# Side-chain swaps in a minibinder against a DUF1036 domain-containing protein

Target, a DUF1036 domain-containing protein from Actinomycetes (possibly a single domain of it): MSMRFQNNYHREIWTMVERHQPNCSDGSNWVKEGWWRIGPGESAVVYGGDVSAVNQIWYCYAYSGDGVEWRDRFQETVPHRAFEWCSNTSDGTSRTILMNEFVVSRPNHVHSFNP

Starting binder, 73 residues: DAPESLGRRIWDLLSAKFGDQAGTDEEFLARVFANADSLTPEERAELLRLVDLSPPEYFSEEFKAFLADLRAQ

Backbone model:
């Protein structure tokens, strides 16, 4: 059972995910994690559990080197480096991004980043 | 100017009440189901209000069954 990100763009993308995590150590209830660098046409598993049994609401963001972003309206802070943080955590390198919210209905989900 | 997700508000409300123990979502939801009587009337009303405004696909069948029981109280 997994969450898988699929890159349907012609360039590599860098992706992050945010998922529900009750009682996270910084007082938040969400964990944000990135970056997965995913080559054109390739995919990566970003979470290895049942993605639909309890909380069906997930967040993601991706960008490519040509300035294309996969974004919507849900604010979050992220660093340049790889991270796995409670959602209230940030550092001096952090910037604000706008995430997508999506809903999953099965124990396995493939989320696609399309041109 | 981005609006806050109703689904996120629901999980934050439940996490504020029930999130001081084991960290898996399955364990969390089991705790919610077992201890729903500890919700104050204000918390219960706000939970049901947010649920009523939310798309039904946010909620698993187990959570929908819990909500139905909660409304019957």
């Amino acid at each position: 059972m997994s969450m898988r990100f699929q890159n349907n763009y012609h360039r590599e993308i860098w992706t992050m995910v945010e998922r529900h995590q009750p009682n996270c150590s910084d007082g938040s209830n969400w964990v944000k994690e990135g970056w997965w660098r995913i080559g054109p046409g390739e995919s990566a598993v970003v979470y290895g559990g049942d993605v639909s049994a309890v909380n069906q609401i997930w967040y993601c963001y991706a960008y490519s080197g040509d300035g294309v972003e996969w974004r919507d309206r849900f604010q979050e802070t992220v660093p340049h480096r790889a991270f796995e943080w409670c959602s209230n955590t940030s550092d001096g390198t952090s910037r604000t991004i706008l995430m997508n919210e999506f809903v999953v209905s099965r124990p396995n989900h493939v989320h696609s980043f399309n041109p | 100017d981005a609006p806050e997700s109703l689904g996120r508000r629901i999980w934050d409300l439940l996490s504020a009440k029930f999130g001081d123990q084991a960290g898996t979502d399955e364990e969390f939801l089991a705790r919610v189901f077992a201890n729903a009587d500890s919700l104050t009337p204000e918390e219960r009303a706000e939970l049901l209000r947010l649920v009523d405004l939310s798309p039904p696909e946010y909620f698993s069948e187990e959570f929908k069954a819990f909500l139905a029981d909660l409304r019957a109280q």

The site combined target strand residues, including Glu18, His20, Trp30, Ile57, Phe74, Glu101 and Val103, with loops around Pro22 and Val54. The starting binder met it through its first two helices and several loops.

All structures and changes in binding described here were predicted, and none was measured. Each round applied swaps to the incumbent, the best design up to that point, and was compared with it.

## Round 1: binder positions 23 and 29

Threonine in place of Gly23 and arginine in place of Leu29 were together predicted to impair binding. Gly23, in a loop, had grazed target Gln21 and Pro22, while Leu29, in helix 2, had rested against target Val54. The variant could not be placed reliably on the target. A charged arginine is plausibly a poor partner for valine, although the threonine may also have strained its loop.

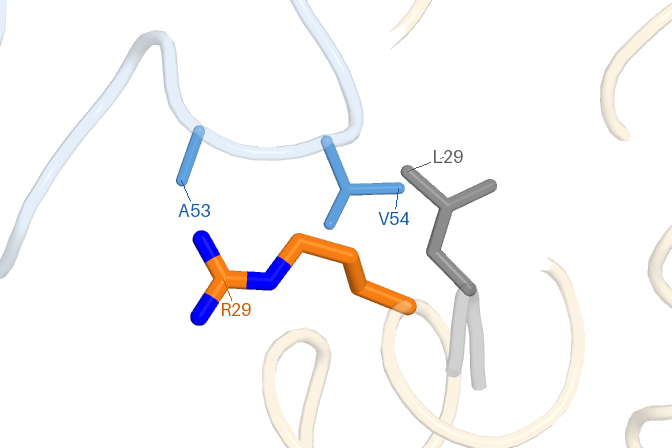
Arginine in place of Leu29 near target Ala53 and Val54, with the old side chain gray, the new one orange and target residues blue. Each close-up shows one of several predicted models, with close polar atoms joined by dashes; a bond that most other predictions lack is treated as absent in the text.

## Round 2: binder positions 1, 2 and 29

Serines in place of Asp1 and Ala2, with phenylalanine in place of Leu29, were favored by the calculation. The serines only brushed target Gln75 and Phe74, respectively. Phe29 kept the contact with target Val54, offering it a broader nonpolar face, which may have helped.

Binder Trp11 shifted its packing from target Val54 and Asn55 to Trp30 and Ile57. Binder Ala22 settled against target Pro22, and binder Gly19 lost its backbone hydrogen bond to target Asn23. This variant became the incumbent, with all three swaps carried forward.

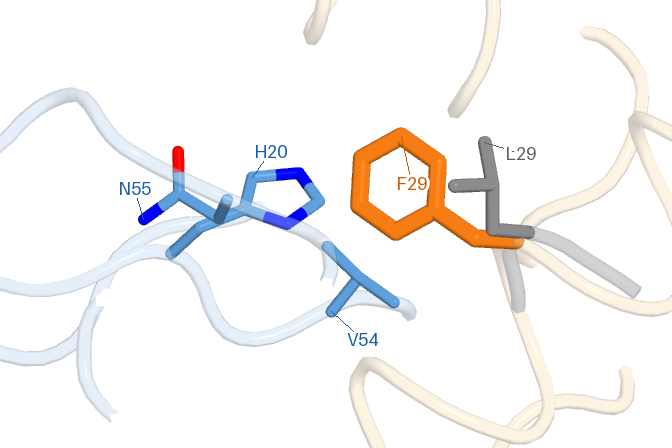
Phenylalanine in place of Leu29, with target His20, Val54 and Asn55.

## Round 3: binder positions 4 and 62

Aspartate in place of Glu4, combined with tyrosine in place of Glu62, was computed to be unfavorable. Loop residue Glu4 had skimmed target Arg73 and Phe74, and the shorter aspartate reached only Phe74. In helix 4, Tyr62 turned a marginal contact with target Val54 into packing. Other contacts also formed, though binder Ala22 left target Pro22. These changes did not clearly explain the result.

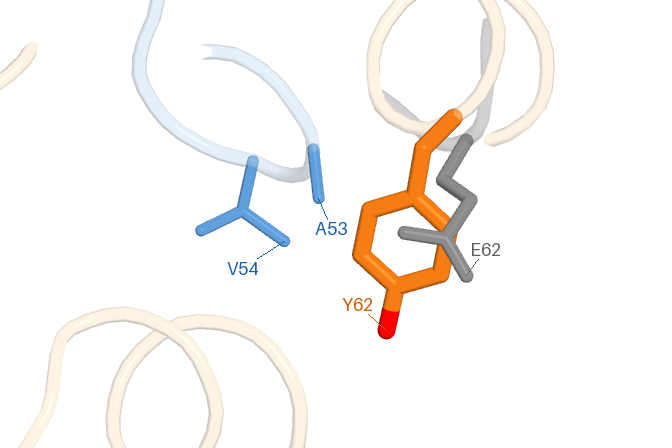
Tyrosine in place of Glu62, with target Ala53 and Val54.

## Round 4: binder positions 19 and 28

With tyrosine in place of Gly19 and aspartate in place of Phe28, the binder was far less likely to bind, by the model. Gly19 had lain in a loop at the edge of target Pro22 and Asn23, and Phe28 had covered target His20 and Pro22 from helix 2. No dependable complex emerged. Aspartate probably could not replace that ring packing, and tyrosine may have crowded the loop.

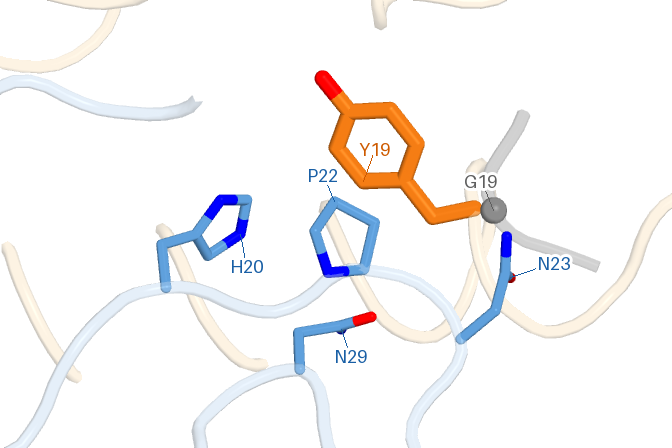
Tyrosine in place of Gly19, with target His20, Pro22, Asn23 and Asn29.

## Round 5: binder positions 8 and 58

Lysine in place of Arg8 and phenylalanine in place of Tyr58 were predicted to impair binding severely. From helix 1, Arg8 had formed a salt bridge with target Glu18 and lain against Trp30 and Tyr59. Loop residue Tyr58 had contacted target Ile57 and Val103 and hydrogen-bonded to Glu101. The variant's position was uncertain. Although conservative, the swaps removed a flat guanidinium group and a hydroxyl, either of which may have been needed.

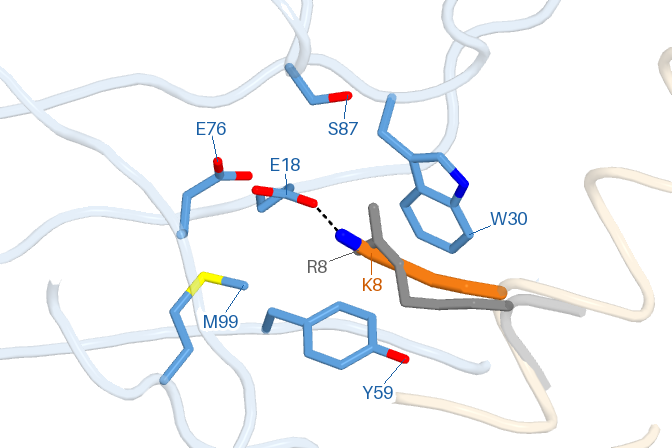
Lysine in place of Arg8, with target residues including Glu18, Trp30 and Tyr59.

## Round 6: binder positions 20, 25 and 57

Glutamates in place of Asp20 and Asp25, with lysine in place of Glu57, were strongly disfavored by the calculation. Loop residues Asp20 and Glu57 had made backbone hydrogen bonds with target Asn23 and Gln56, respectively. Asp25, in helix 2, had nestled against target His20 and hydrogen-bonded to it. With no trustworthy placement the cause stayed open, but the longer Glu25 may have overshot the histidine.

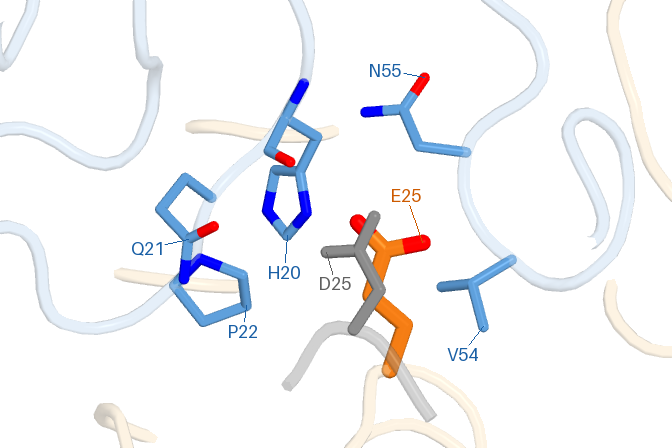
Glutamate in place of Asp25, with target residues including His20, Pro22 and Val54.

## Round 7: binder positions 20, 29 and 59

Arginines in place of Asp20 and Phe59, together with leucine in place of Phe29, were computed to be highly unfavorable. The variant had no well-defined binding mode. It reversed the charge beside target Asn23, shrank the side chain against target Val54 and replaced a loop ring that had only grazed target Gln56. Leucine had been accommodated in the starting complex, so the arginines plausibly contributed.

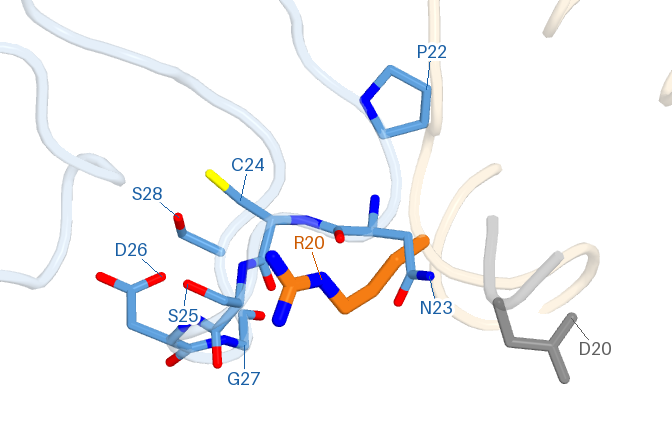
Arginine in place of Asp20 near target Pro22 through Ser28, with the variant laid onto the earlier design's pose.

## Round 8: binder positions 20 and 58

Arginines in place of Asp20 and Tyr58 made binding much less likely, by the model. The binder's location on the target was left unresolved. Arg58 could in principle have paired with target Glu101, but it lacked the ring that had covered Ile57 and Val103. The charge reversal at position 20, beside target Asn23, may have added to the loss.

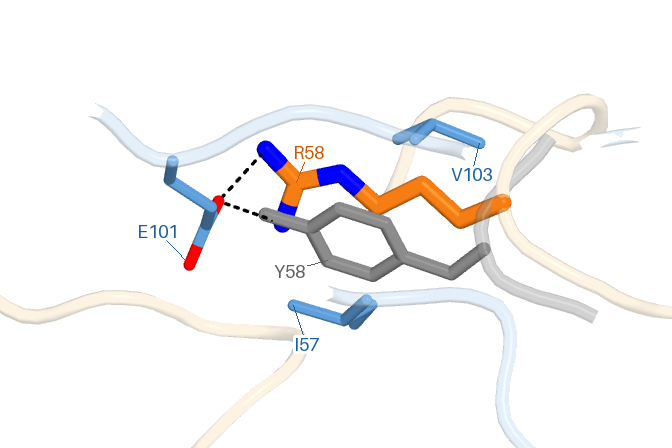
Arginine in place of Tyr58, with target Ile57, Glu101 and Val103.

## Round 9: binder positions 15 and 58

The calculation disfavored aspartates in place of Ser15 and Tyr58. Ser15, in helix 1, had hydrogen-bonded to target His20 and touched Asn29. No convincing arrangement was found for the variant. Asp58 would have brought a negative charge toward target Glu101 while offering little to Ile57 and Val103, a likely mismatch.

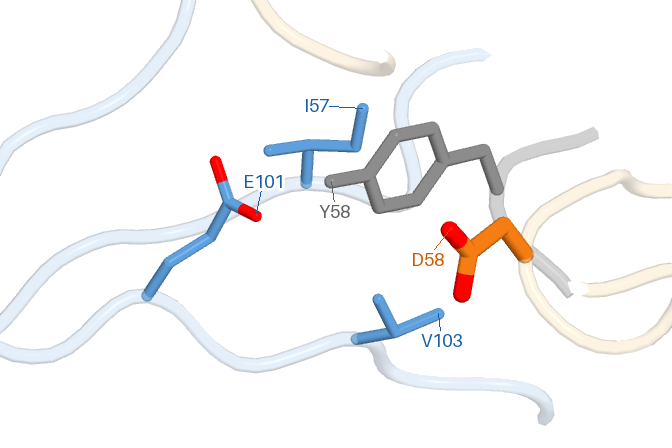
Aspartate in place of Tyr58, with target Ile57, Glu101 and Val103.

## Round 10: binder positions 11, 29 and 58

Phenylalanine in place of Trp11, leucine in place of Phe29 and aspartate in place of Tyr58 were predicted to impair binding greatly. Trp11 had reached from helix 1 to target His20, Trp30 and Ile57 and hydrogen-bonded to Asn55. Phenylalanine is smaller and has no ring NH to donate. Since all three swaps reduced interface side chains, the lack of a reliable complex could not be traced to any one.

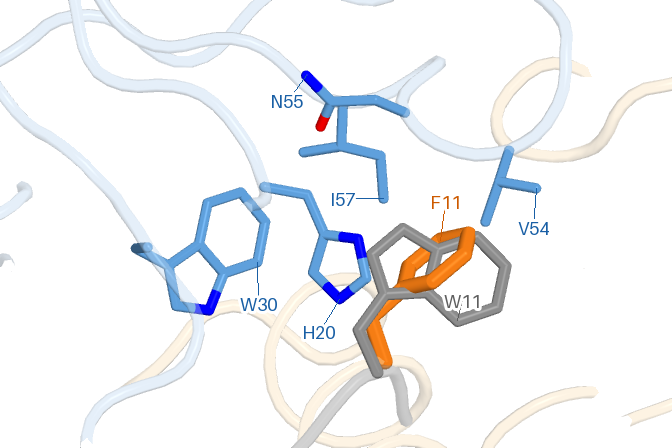
Phenylalanine in place of Trp11, with target His20, Trp30, Val54, Asn55 and Ile57.

## Round 11: binder positions 4 and 12

Tyrosine in place of Glu4 and glutamate in place of Asp12 were computed to be very unfavorable. Asp12, in helix 1, had hydrogen-bonded to target Trp30, and Glu4 had lightly touched target Arg73 and Phe74. The variant could not be positioned with any certainty. An extra methylene may have misaligned the bond to Trp30, while the tyrosine removed a negative charge near Arg73.

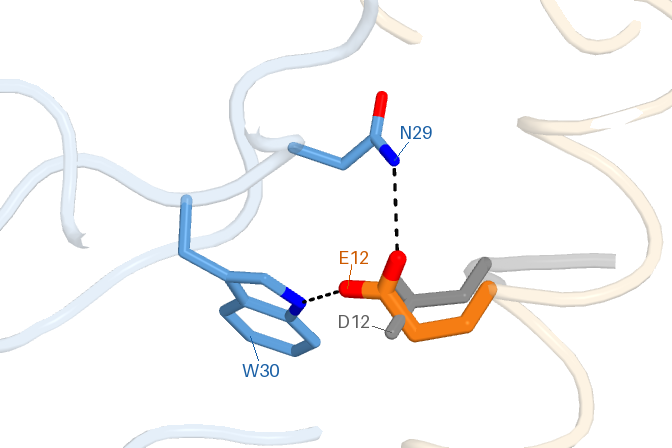
Glutamate in place of Asp12, with target Asn29 and Trp30.

## Round 12: binder positions 4 and 22

Glycine in place of Glu4 and proline in place of Ala22 left the binder less likely to bind, by the model. Binder Ala22 had sat against target Pro22, and the variant's contacts could not be assigned reliably. Proline may have distorted that binder loop, and glycine again removed the acid near target Arg73.

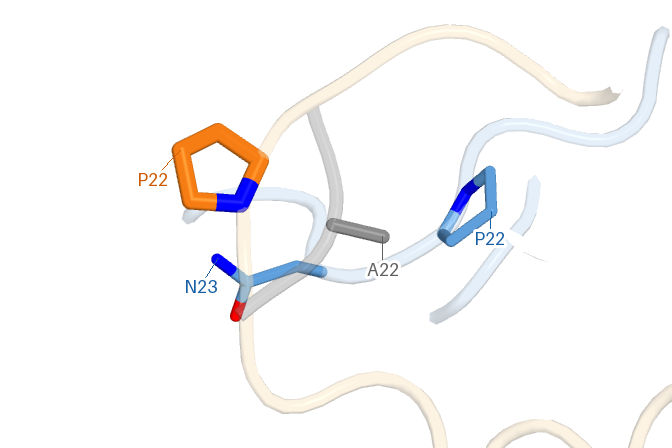
Proline in place of binder Ala22, with target Pro22 and Asn23.

## Round 13: binder positions 13, 16 and 54

Phenylalanine in place of Leu13, asparagine in place of Ala16 and threonine in place of Ser54 were predicted to improve binding. None of the old residues had been in steady contact with the target, and neither were Phe13 and Thr54. Asn16, however, extended an amide from helix 1 to hydrogen-bond with target Asn29. Binder Trp11 regained packing with target Asn55, and binder Ser60 met target Val54.

The new hydrogen bond was a plausible contributor, though it was not tested alone. All three swaps entered the incumbent.

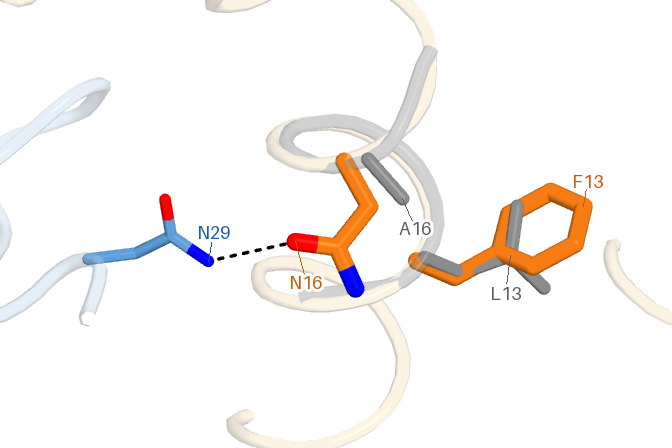
Asparagine in place of Ala16 and phenylalanine in place of Leu13, with target Asn29.

## Round 14: binder positions 7, 8 and 59

Proline in place of Gly7, lysine in place of Arg8 and asparagine in place of Phe59 were disfavored by the calculation. Pro7 pressed more closely against target Ile57, while Asn59 lost the faint contact with target Gln56. Lys8 stayed against target Glu18, Trp30 and Tyr59 and gained a backbone hydrogen bond with Tyr59, but the salt bridge disappeared.

The binder also shifted, its Ser5 leaving target Phe74 and Glu101 for Gln56. Together with round 5, this suggested that positive charge alone could not substitute for arginine.

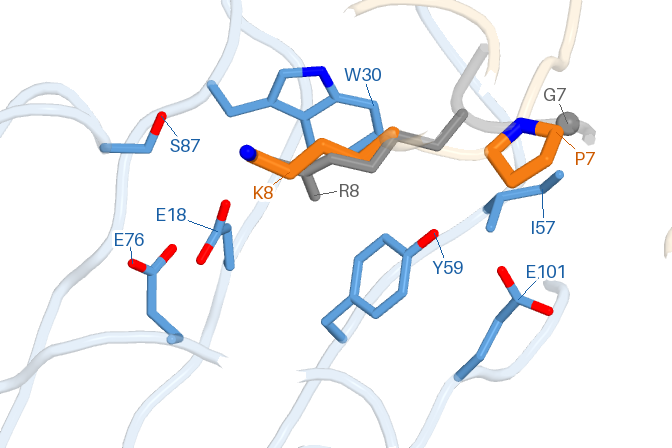
Lysine in place of Arg8 and proline in place of Gly7, with target residues including Glu18, Trp30, Ile57 and Tyr59.

## Round 15: binder positions 5, 25 and 57

Tryptophan in place of Ser5, with tyrosines in place of Asp25 and Glu57, was predicted to impair binding sharply. Loop residue Ser5 had fitted against target Phe74 while hydrogen-bonding to Glu101. Asp25 had engaged target His20, and Glu57 had made a backbone bond with target Gln56. The variant found no credible placement, perhaps because bulky rings did not fit these close polar contacts.

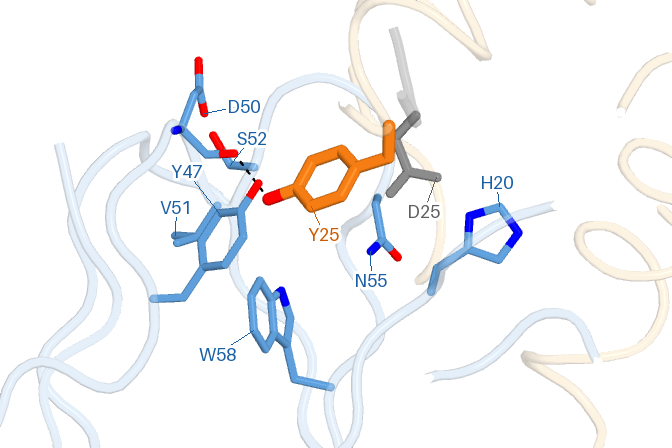
Tyrosine in place of Asp25, with target residues including His20, Ser52 and Asn55.

## Round 16: binder positions 3 and 6

Glutamate in place of Pro3 and proline in place of Leu6 were strongly favored by the calculation. Neither position had steady target contact before or after, and binder Ser2 and Ser60 lost their packing with target Phe74 and Val54, respectively. The contacts therefore did not explain the gain.

Proline often suits the start of a helix, as can a nearby acidic residue, so the pair may have stabilized the beginning of helix 1. Both swaps passed into the incumbent.

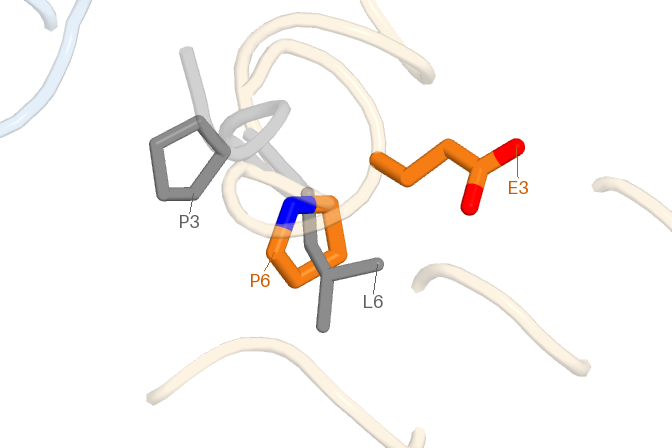
Glutamate in place of Pro3 and proline in place of Leu6, with the old binder laid onto the new pose and no target residue close enough to be drawn.

## Round 17: binder positions 15, 19 and 21

Aspartate in place of Ser15, proline in place of Gly19 and leucine in place of Gln21 were computed to be unfavorable. Asp15 preserved the contacts with target His20 and Asn29. Pro19 only skimmed target Asn23, with which Leu21 formed a backbone hydrogen bond.

New packing appeared elsewhere, but the hydrogen bonds from binder Asn16 to target Asn29 and from binder Ser60 to target Gln56 were lost. Those losses, or strain from replacing the loop glycine, may have outweighed the gains.

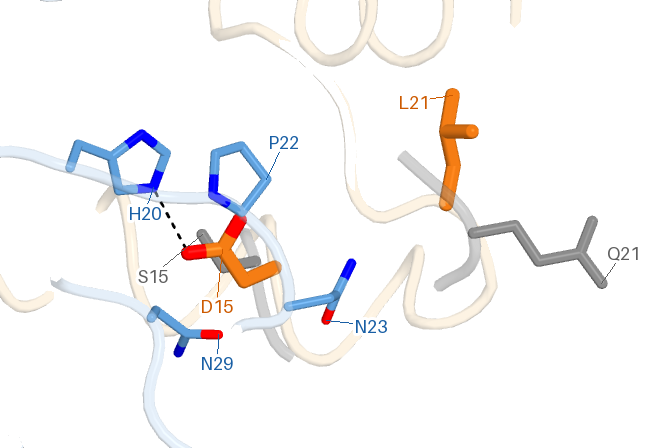
Aspartate in place of Ser15 and leucine in place of Gln21, with target His20, Pro22, Asn23 and Asn29.

## Round 18: binder positions 57 and 59

With glutamine in place of Glu57 and leucine in place of Phe59, binding was far less likely, by the model. Position 57 lost its backbone hydrogen bond with target Gln56 and retained only glancing contact with Gln56 and Val103. Leu59, like the phenylalanine, just brushed target Gln56. These small changes hardly explained so large a loss, although both residues flanked binder Tyr58 and may have shaped its loop.

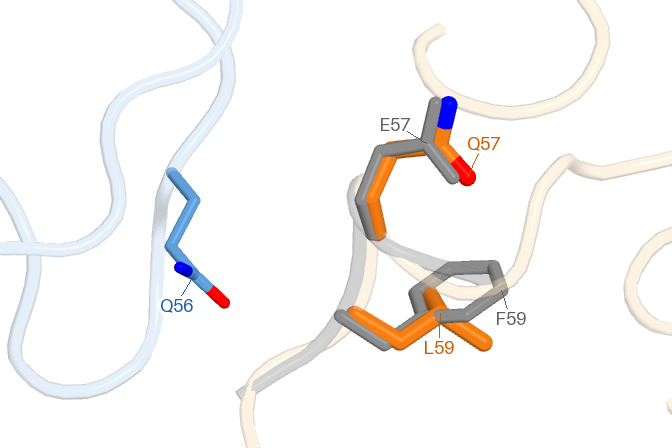
Glutamine in place of Glu57 and leucine in place of Phe59, with target Gln56.

## The final design and what the target favored

The best design overall arose in round 16: SSEESPGRRIWDFLSNKFGDQAGTDEEFFARVFANADSLTPEERAELLRLVDLTPPEYFSEEFKAFLADLRAQ

It carried Ser1, Ser2, Glu3, Pro6, Phe13, Asn16, Phe29 and Thr54. Its interface was modelled with confidence, and it was predicted to bind far better than the starting design.

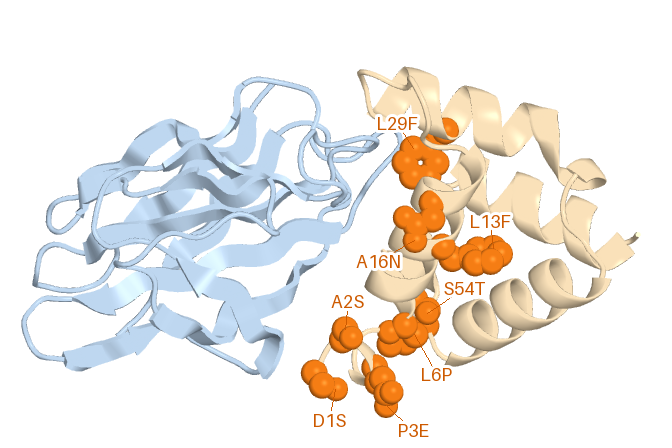
The final complex, with the target pale blue, the binder pale orange and the side chains that differ from the start as orange spheres.

Because swaps always came in groups, preferences at single positions remained inferences. The predictions favored an interface built on binder helix 1: arginine at position 8 to pair with target Glu18, and tryptophan at 11 to span target His20, Trp30 and Ile57 and bond to Asn55. Compact polar residues followed, with binder Asp12, Ser15 and Asn16 hydrogen-bonding among target Trp30, His20 and Asn29. Glu3 and Pro6 were favored together near the start of this helix, despite lying off the interface.

In helix 2, the predictions favored the short Asp25 against target His20, an aromatic Phe28 over target His20 and Pro22, and Phe29 against target Val54. In the loops, they favored a small Ser5 and the ring and hydroxyl of Tyr58. Both bonded to target Glu101, and the tyrosine also covered Ile57 and Val103.

The predictions argued against charges in place of the packing residues at binder positions 28, 29 and 58, longer side chains at 5, 12 and 25, and lysine at 8. They also disfavored every variant that altered binder Glu4, Gly19, Asp20, Glu57 or Phe59, so light or backbone-only contact did not mark a position as free to change.